# Antibody substitutions at the surface of RelE

The antibody Fv examined here covers a patch where a helix near the target's N-terminus, a C-terminal helix and neighbouring strands come together. The target is addiction module toxin RelE from Rhodospirillales.

Target sequence: MTIVETRAFISRAADLMDEDDRDALKTMLAADPECGAVMRGTGGVRKVRVALQGRGKSGGARVVYYYRNEAMPLFLLTVFAKTEKDNLSRAERNDLAALVQVLVDTYGKRP

Starting antibody: VH: QVQLVQSGAEVKKPGASVKVSCKAFGYTLTVHETHWVRQAPGQGLEWVGWIISLFSIINYAQKFQGRVTMTRDTSISTAYMELSRLRSDDTAVYYCARDNIVINAFDIWGQGTMVTVSS VL: DIQMTQSPSSVSASVGDRVTIACRASESVGNSLNWYQQRPGKAPQLLIYAASSLYSGVPSRFSGSGSGTDFTLTINSLQPEDFATYYCQQTVSSTDTFGGGTKLEIK

This is the structural model for those sequences.
């Protein structure tokens, strides 16, 4: 399975996750890429809760990602701390739907 | 076609501010990052910062922290960079660029905006 | 910040020559390294992303190699339009850094 980290994910993860946390996330998603719940109105973007154990941070984070099938990479889109944000706004969900269309258009075409 | 079109050249005095615009055609500004890069005459490329409206993320290079503001208006597909308290060593061509979210590279660049700061 | 060092700062070559340009990172960037070409008076253009992936429409005489800290851009059989300045860029951190550039001049 190919996992792609967006710059948005890298930027947020730098403050929240160490390398072990990132490796654990990738292992979990490779084993079960559909483990996160689909967020309504996003065209299939998923949210999953992860534990943060590195750097002494406790509690949880929510990882936002897109997975369609094995014909395209799994995309890590962002991450936020549990206390930072409960849910995405309607505008953010609409923007995610637009992003999903870009990914599908890039990888959905077959010769 | 996919392109970025920037506002025209600016001449400013030290202490003033400049706001450069960057209009996107043929793609959704909200889903790709907009980066700003400057190039002083005869010099290399210097990254200034980036903005994405999705997730409301903004990052500035430390050198510009406190002097630069990046914004966007998605209704007109336009990103902006404002640099305040200008000094002569801010004289440069300022580029906007799309960082393609799929490949993590600047695949579309604006034509550049020359900003000249002189007394 | 990750410092990116390019060498040489300039190189003189003839049409038909093979040229290599090096880029070194102060710490590992994996394969998160891009190469750009900038012709005089023009905006930069993407050549190579992810260390070795050729961007669409870029001639096959360009190739990239390396991983970690040491990277190379190779231009086989130089053409007149290849005389430009070349920049590497790392993308692994939350902030980008460019190399100082390598100016390729006609001999």
């Amino acid at each position: 399975m190919t996992i792609v980290e967006t710059r948005a994910f890298i930027s947020r993860a730098a403050d929240l996750m160490d390398e072990d946390d990132r490796d654990a996330l990738k292992t979990m998603l490779a084993a079960d890429p559909e483990c996160g719940a689909v967020m309504r109105g996003t065209g299939g973007v998923r949210k999953v809760r992860v534990a943060l154990q590195g750097r002494g941070k406790s509690g949880g984070a929510r990882v936002v990602y897109y997975y369609r099938n094995e014909a395209m990479p799994l995309f890590l889109l962002t991450v936020f701390a549990k206390t930072e944000k409960d849910n995405l706004s309607r505008a953010e969900r609409n923007d995610l739907a637009a992003l999903v269309q870009v990914l599908v258009d890039t990888y959905g075409k077959r010769p | 076609q996919v392109q970025l079109v920037q506002s025209g050249a600016e001449v400013k005095k030290p202490g003033a501010s400049v706001k450069v615009s960057c209009k996107a055609f043929g793609y959704t500004l909200t889903v790709h990052e907009t980066h700003w890069v400057r190039q002083a005459p005869g010099q290399g490329l210097e990254w200034v910062g980036w903005i994405i409206s999705l997730f409301s993320i903004i990052n500035y290079a430390q050198k510009f922290q406190g002097r630069v503001t990046m914004t966007r208006d998605t209704s007109i597909s336009t990103a902006y960079m404002e640099l305040s308290r200008l000094r002569s060593d801010d004289t440069a061509v300022y580029y906007c660029a799309r960082d393609n979210i799929v490949i993590n590279a600047f695949d579309i660049w604006g034509q550049g905006t020359m900003v000249t700061v002189s007394s | 910040d990750i410092q990116m060092t390019q060498s040489p700062s300039s190189v003189s070559a003839s049409v038909g020559d093979r040229v290599t340009i090096a880029c070194r990172a102060s710490e590992s960037v994996g394969n998160s390294l891009n190469w750009y070409q900038q012709r005089p008076g023009k905006a930069p253009q993407l050549l190579i992303y992810a260390a070795s992936s050729l961007y669409s429409g870029v001639p096959s005489r360009f190739s990239g190699s390396g991983s970690g800290t040491d990277f190379t851009l190779t231009i086989n059989s130089l053409q007149p339009e290849d005389f430009a300045t070349y920049y590497c860029q790392q993308t692994v951190s939350s902030t980008d850094t460019f190399g100082g550039g390598t100016k390729l001049e006609i001999k």

All structures and changes in binding are computed predictions, not measurements. Numbering runs sequentially along each chain shown, without an antibody numbering scheme. Each design is built on and compared with the incumbent, the best design so far.

## Heavy-chain V31->N / L54->K

What happens when two hydrophobic side chains turn polar? Binding is predicted to weaken sharply, so the start remains the incumbent. Heavy-chain V31 originally rests on target A98 and L99, and heavy-chain L54 on target D95 and L96. The variant cannot be placed reliably, but asparagine and lysine plausibly suit this largely nonpolar stretch poorly.

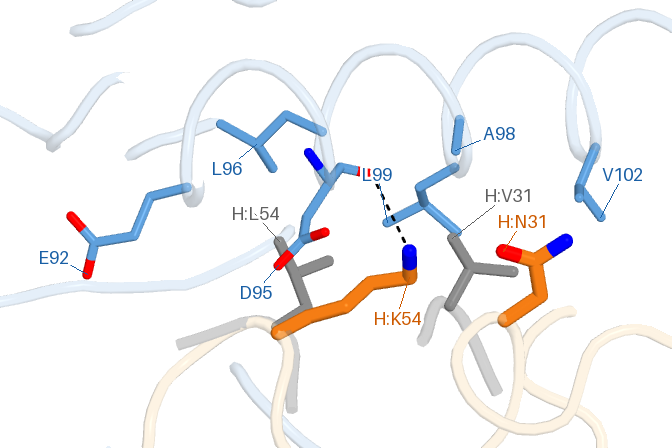
Heavy-chain V31->N / L54->K, with old side chains gray and new ones orange, near target D95, L96, A98 and L99 in blue. Throughout, dashed lines are the polar contacts of just the one model drawn; the text goes by what most predictions agree on, which may be fewer bonds.

## Heavy-chain D99->F / I103->L

Does CDR-H3 need its aspartate and this isoleucine? Predicted binding is about unchanged, and the incumbent stays. Heavy-chain F99 still lies against target R7, but the salt bridges from heavy-chain positions 99 and 33 disappear. New backbone hydrogen bonds from light-chain S93 and S94 to that arginine may compensate. Heavy-chain residue 103 makes no lasting contact in either form.

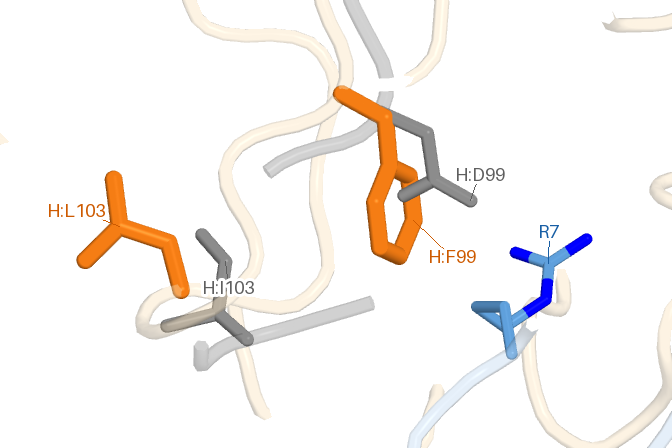
Heavy-chain D99->F / I103->L with target R7.

## Light-chain S94->Y / D96->Q

How does CDR-L3 respond to gaining a ring and losing a charge? The design is roughly level by the score and is not kept. Light-chain Y94 meets target S11 as serine does. Light-chain Q96 gives up the salt bridge to target R7, while light-chain T91 gains a backbone hydrogen bond to it, suggesting again that this arginine accepts alternative partners.

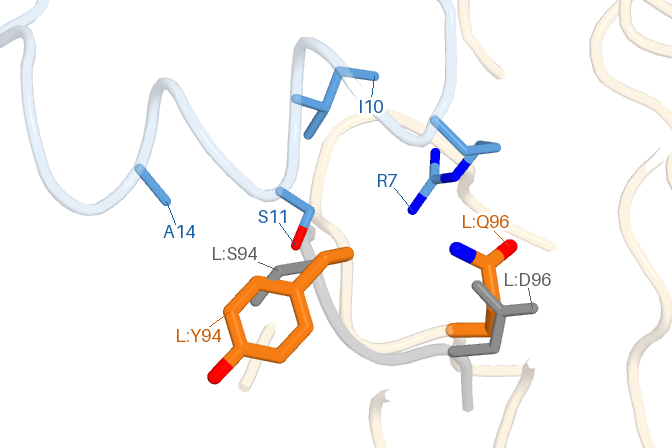
Light-chain S94->Y / D96->Q with target R7, I10 and S11.

## Heavy-chain I57->Q / light-chain D96->W

What follows from a polar residue in CDR-H2 and a bulky one in CDR-L3? The pair is predicted to diminish binding. In the incumbent, heavy-chain I57 covers target A8 and R12, and light-chain D96 pairs with target R7. The new complex is too uncertain to interpret, leaving both lost hydrophobic contact and crowding by tryptophan as possible causes.

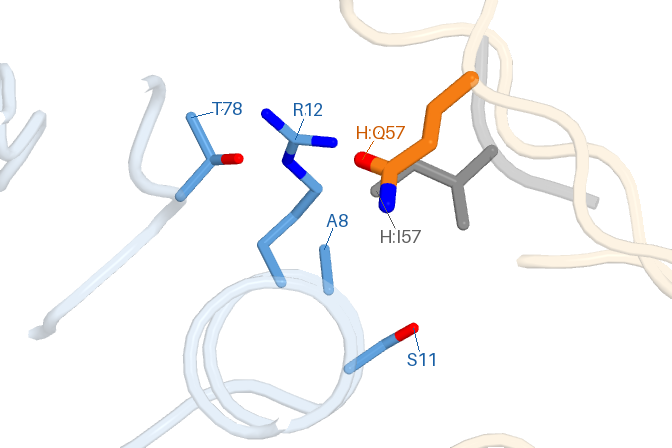
Heavy-chain I57->Q with target A8, S11 and R12.

## Heavy-chain F106->L / light-chain S93->T

Do substitutions at the fringe of the interface matter? This design is far superior by the score and becomes the incumbent. Heavy-chain L106 drops phenylalanine's faint contact with target R7. Light-chain T93 grazes target R7 and I10, where serine grazes only I10. Heavy-chain E33 loses its salt bridge to R7, and heavy-chain H35 its packing there. These contacts do not explain the gain.

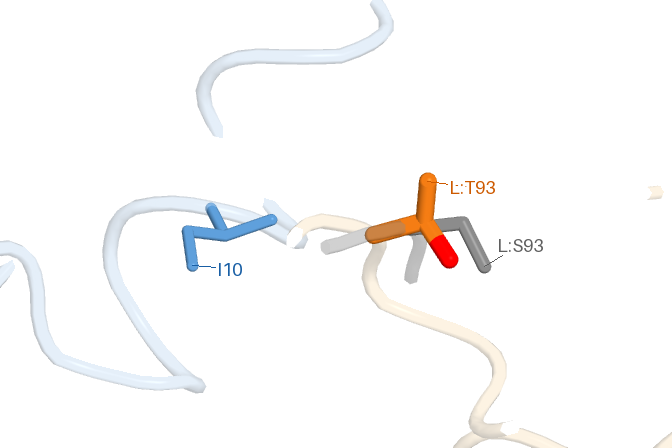
Light-chain S93->T with target I10.

## Heavy-chain H35->Y / I57->L

What do a larger ring and a shifted methyl branch bring? They are predicted to weaken binding and are discarded. Heavy-chain Y35 packs and hydrogen-bonds with target R7, which histidine only brushes, and heavy-chain L57 retains target A8 and R12. Despite other added contacts, heavy-chain N59 loses its hydrogen bond to target S11 and heavy-chain T30 leaves target D95, losses that may outweigh the gains.

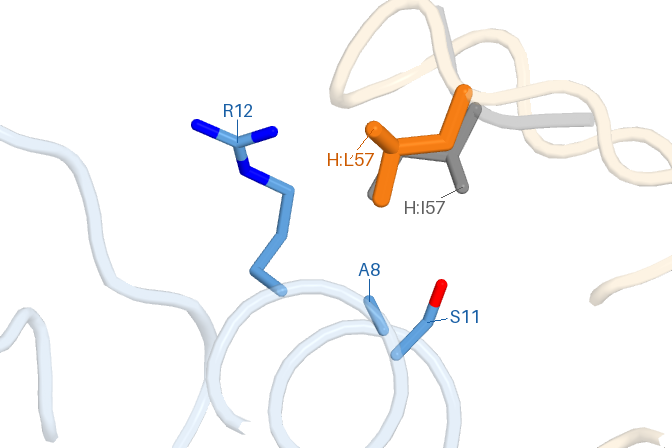
Heavy-chain I57->L with target A8, S11 and R12.

## Heavy-chain F55->Y / I101->Q

Can these two contact residues take polar groups? Predicted binding falls steeply. In the incumbent, heavy-chain F55 nestles against target A8, T78 and L96, and heavy-chain I101 against target T6 and L99. No dependable arrangement emerges for the variant. Burying a hydroxyl or amide without a hydrogen-bond partner is costly, which could explain the result.

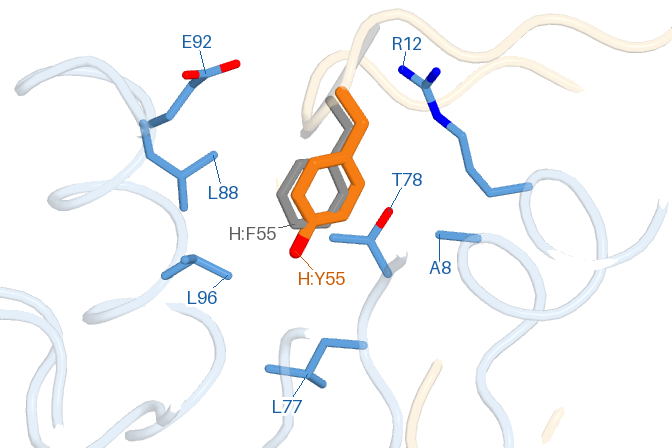
Heavy-chain F55->Y with target A8, R12, T78 and L96.

## Heavy-chain I101->V / N104->E

How does CDR-H3 fare with one less carbon at 101 and an acid at 104? It is far inferior by the score. Heavy-chain V101 keeps target L99 but loses T6. At heavy-chain 104, the hydrogen bond moves from the backbone of target E5 to that of R7. Placing an acid near E5 may be unfavorable, though this pair cannot separate the causes.

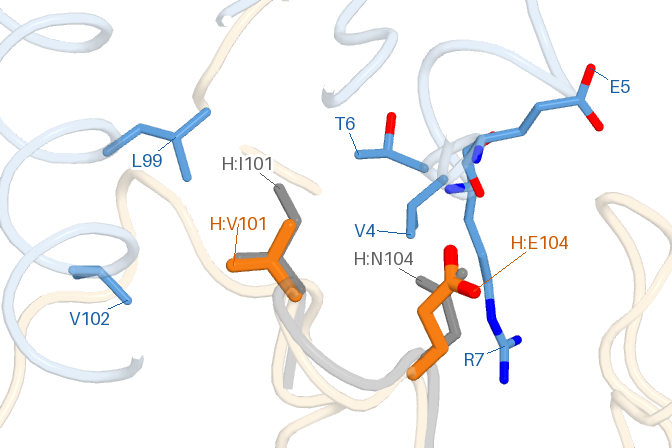
Heavy-chain I101->V / N104->E with target E5, T6, R7 and L99.

## Heavy-chain T30->E / W50->Y

What comes of adding an acid and shrinking an aromatic ring? Binding is predicted to diminish greatly. Heavy-chain E30 loses threonine's contact with target D95, perhaps through charge repulsion. Heavy-chain Y50 reaches only target R7, whereas tryptophan spans R7 and S11. Heavy-chain E33, H35 and I52 gain contacts with R7, apparently too little to compensate.

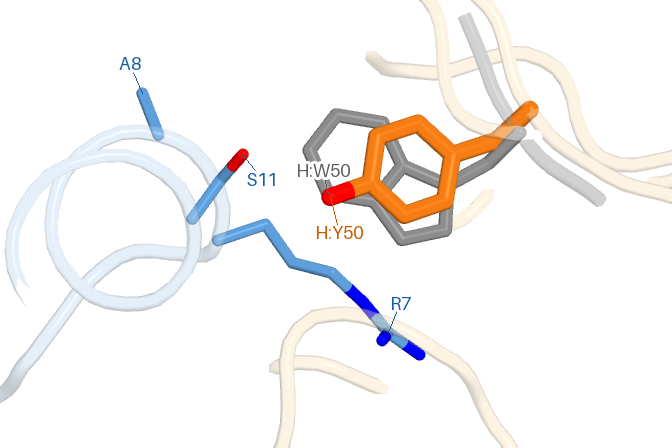
Heavy-chain W50->Y with target R7, A8 and S11.

## Heavy-chain D99->Y / N104->E

What if a CDR-H3 acid moves from 99 to 104? The result is much inferior by the score. Heavy-chain Y99 touches target R7 without a salt bridge, and heavy-chain E104 merely skims target V4 and E5, losing the backbone hydrogen bond. Since a ring at 99 is tolerated earlier and both E104 designs fare badly, suspicion falls on N104->E.

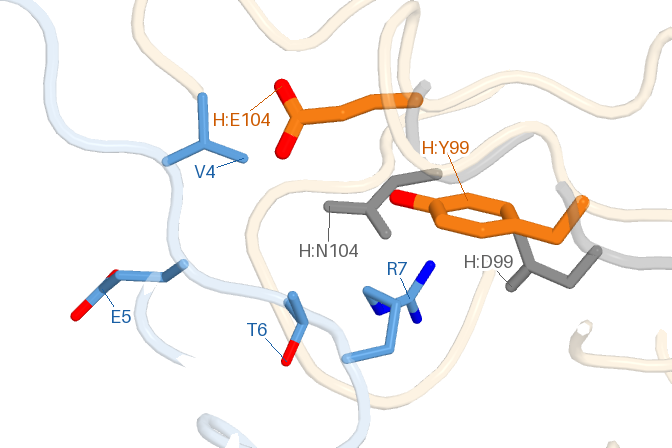
Heavy-chain D99->Y / N104->E with target V4, E5 and R7.

## Heavy-chain I52->L / I101->V

What happens when two isoleucines give way to close relatives? The pair is predicted to boost binding and joins the incumbent. Heavy-chain L52 now brushes target A8, and heavy-chain V101 retains target T6 and L99, while heavy-chain T30 leaves target D95. These shifts hardly explain the gain, but valine's acceptability here further implicates N104->E in their earlier pairing.

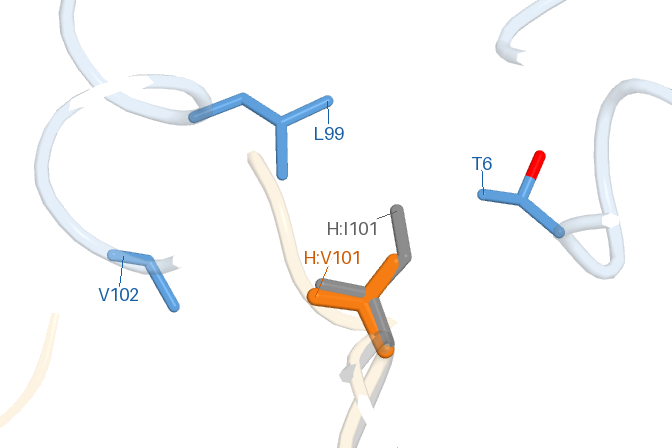
Heavy-chain I101->V with target T6, L99 and V102.

## Heavy-chain V101->L / light-chain T91->S

Does lengthening one side chain while trimming another help? Binding is expected to weaken, and the incumbent stands. Heavy-chain L101 holds target L99 but loses T6, and light-chain S91 only grazes target R7 and I10, where threonine sits against R7. Both substitutions remove a beta branch, which may loosen the fit.

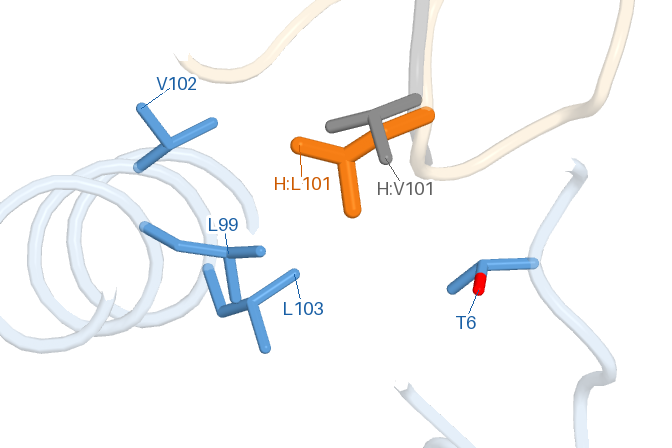
Heavy-chain V101->L with target T6, L99, V102 and L103.

## Heavy-chain F55->P / light-chain D96->E

How do a proline in CDR-H2 and a longer acid in CDR-L3 perform? They are predicted to weaken binding severely. Heavy-chain F55 touches target A8, T78, L88, E92 and L96 and forms a backbone hydrogen bond to target R12. Proline keeps none of this. Light-chain E96 preserves the salt bridge to target R7, so the proline is the likelier cause.

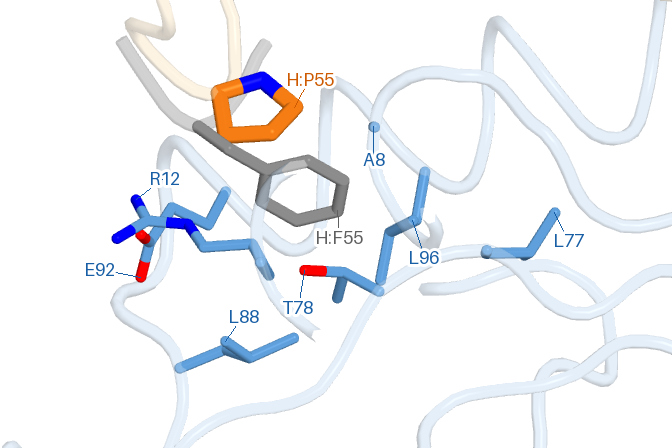
Heavy-chain F55->P with target A8, R12, T78, L88, E92 and L96.

## Heavy-chain L29->F / V31->I

What does extra hydrophobic bulk do in CDR-H1? It is predicted to strengthen binding, and both substitutions carry forward. Heavy-chain I31 extends valine's contact with target L99 to D95, A98 and V102. Heavy-chain T30 gains a hydrogen bond to target D95, and heavy-chain L54 reaches target E92. Fuller coverage of the helix probably helps, although heavy-chain F29, with no stable contact, could contribute by shaping the loop.

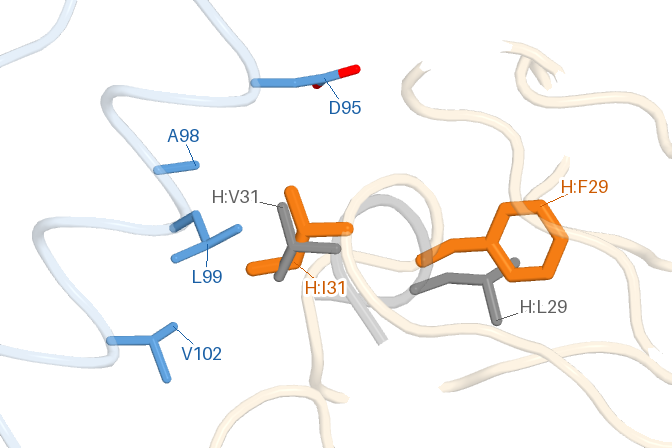
Heavy-chain L29->F / V31->I with target D95, A98, L99 and V102.

## Heavy-chain I31->M / light-chain T93->S

Can unbranched side chains serve at these positions? The design is inferior by the score. Heavy-chain M31 retains target A98, L99 and V102 but loses D95, and the new contacts of heavy-chain T30 and L54 vanish. Light-chain S93 lacks the backbone hydrogen bond to target R7 that threonine makes in the incumbent. Either set of losses could be responsible.

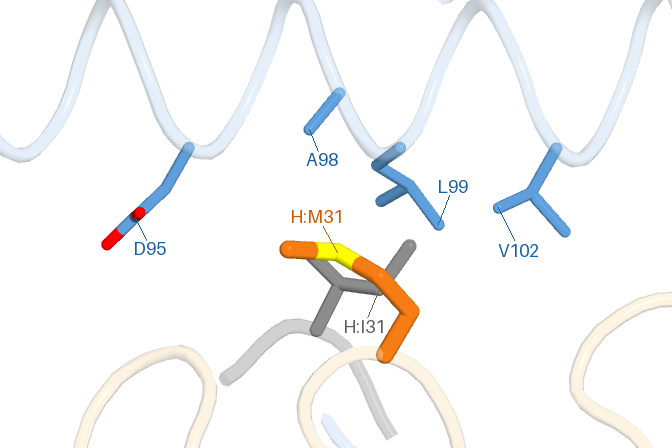
Heavy-chain I31->M with target D95, A98, L99 and V102.

## Light-chain V92->A / S94->A

What is the effect of two alanines in CDR-L3? Predicted binding holds about steady, and neither is adopted. Light-chain residue 92 still skims target I10, and light-chain 94 still rests on target S11. Neither valine's branches nor serine's hydroxyl appears essential here.

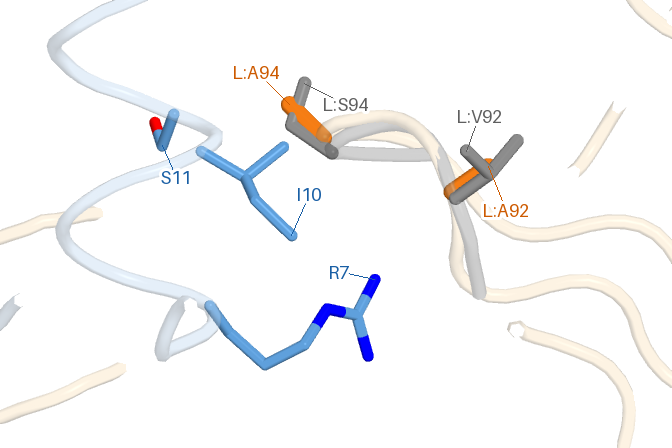
Light-chain V92->A / S94->A with target R7, I10 and S11.

## Heavy-chain E33->Q / light-chain V92->W

What if an acid turns neutral while a valine becomes tryptophan? The design is comparable by the score, leaving the incumbent in place. Heavy-chain Q33 lies against target R7 just as glutamate does, with no salt bridge left to lose. Light-chain W92 remains at the edge of target I10, so its bulk seems to add little.

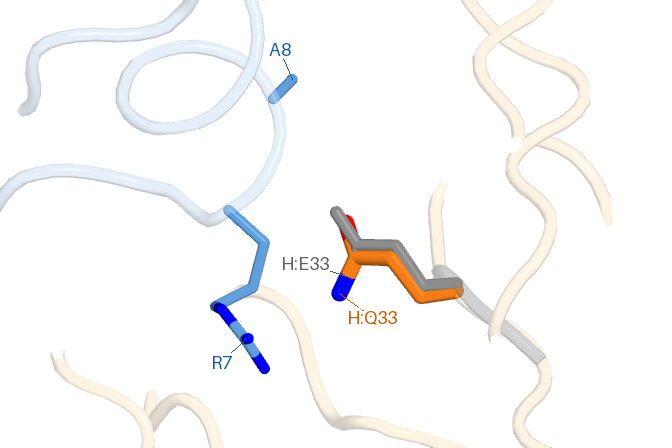
Heavy-chain E33->Q with target R7 and A8.

## Heavy-chain I31->Y / light-chain T93->D

How do a ring in CDR-H1 and an acid in CDR-L3 fit? Together they are predicted to diminish binding markedly. Heavy-chain Y31 keeps target A98 and L99 but loses D95 and V102. Heavy-chain L54, V101 and V102 also lose target D95, L99 and Y107, respectively. Light-chain D93 retains the backbone hydrogen bond to target R7, suggesting that tyrosine's bulk disrupts packing along the helix.

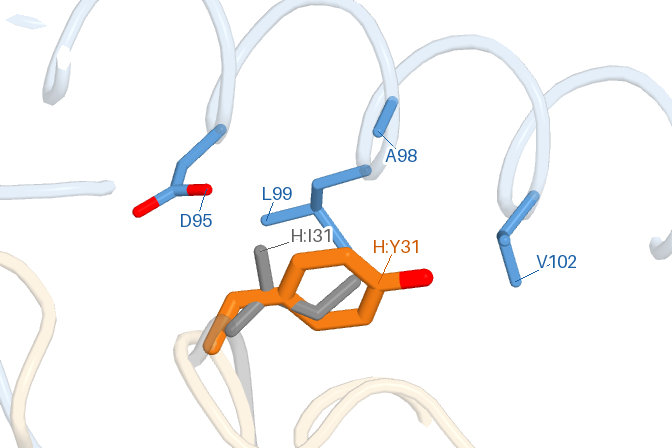
Heavy-chain I31->Y with target D95, A98, L99 and V102.

## The resulting antibody

The best design combines heavy-chain L29->F / V31->I / I52->L / I101->V / F106->L with light-chain S93->T. It is far superior to the start by the score, and its interface is modelled with confidence.

Final sequence: VH: QVQLVQSGAEVKKPGASVKVSCKAFGYTFTIHETHWVRQAPGQGLEWVGWILSLFSIINYAQKFQGRVTMTRDTSISTAYMELSRLRSDDTAVYYCARDNVVINALDIWGQGTMVTVSS VL: DIQMTQSPSSVSASVGDRVTIACRASESVGNSLNWYQQRPGKAPQLLIYAASSLYSGVPSRFSGSGSGTDFTLTINSLQPEDFATYYCQQTVTSTDTFGGGTKLEIK

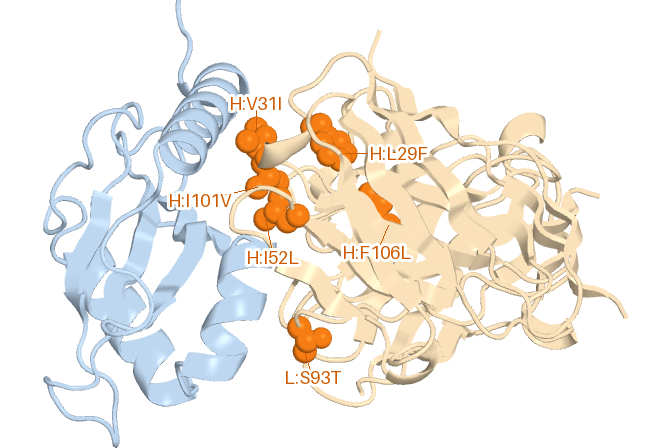
The whole final complex, with the target pale blue, the antibody pale orange and side chains that differ from the start as orange spheres.

## What this target wants from a binder

The predictions favor closely fitted hydrophobic side chains along the target's C-terminal helix: isoleucine at heavy-chain 31, leucine at 54, phenylalanine at 55 and valine at 101. On the target's N-terminal segment, they favor heavy-chain W50 across R7 and S11, heavy-chain I57 over A8 and R12, and neutral heavy-chain N104 at the backbone of E5.

Target R7 has many partners, but individual salt bridges to it appear replaceable. Light-chain T93 with heavy-chain L106 is favored for reasons the contacts leave unclear, while light-chain 92 and 94 tolerate both small and large side chains.

Because the substitutions come in pairs, preferences at single positions remain inferences. On the heavy chain, the predictions argue against polar replacements at the hydrophobic contacts, proline at 55, methionine or tyrosine at 31, and glutamate at 30 or 104, where target acids lie nearby.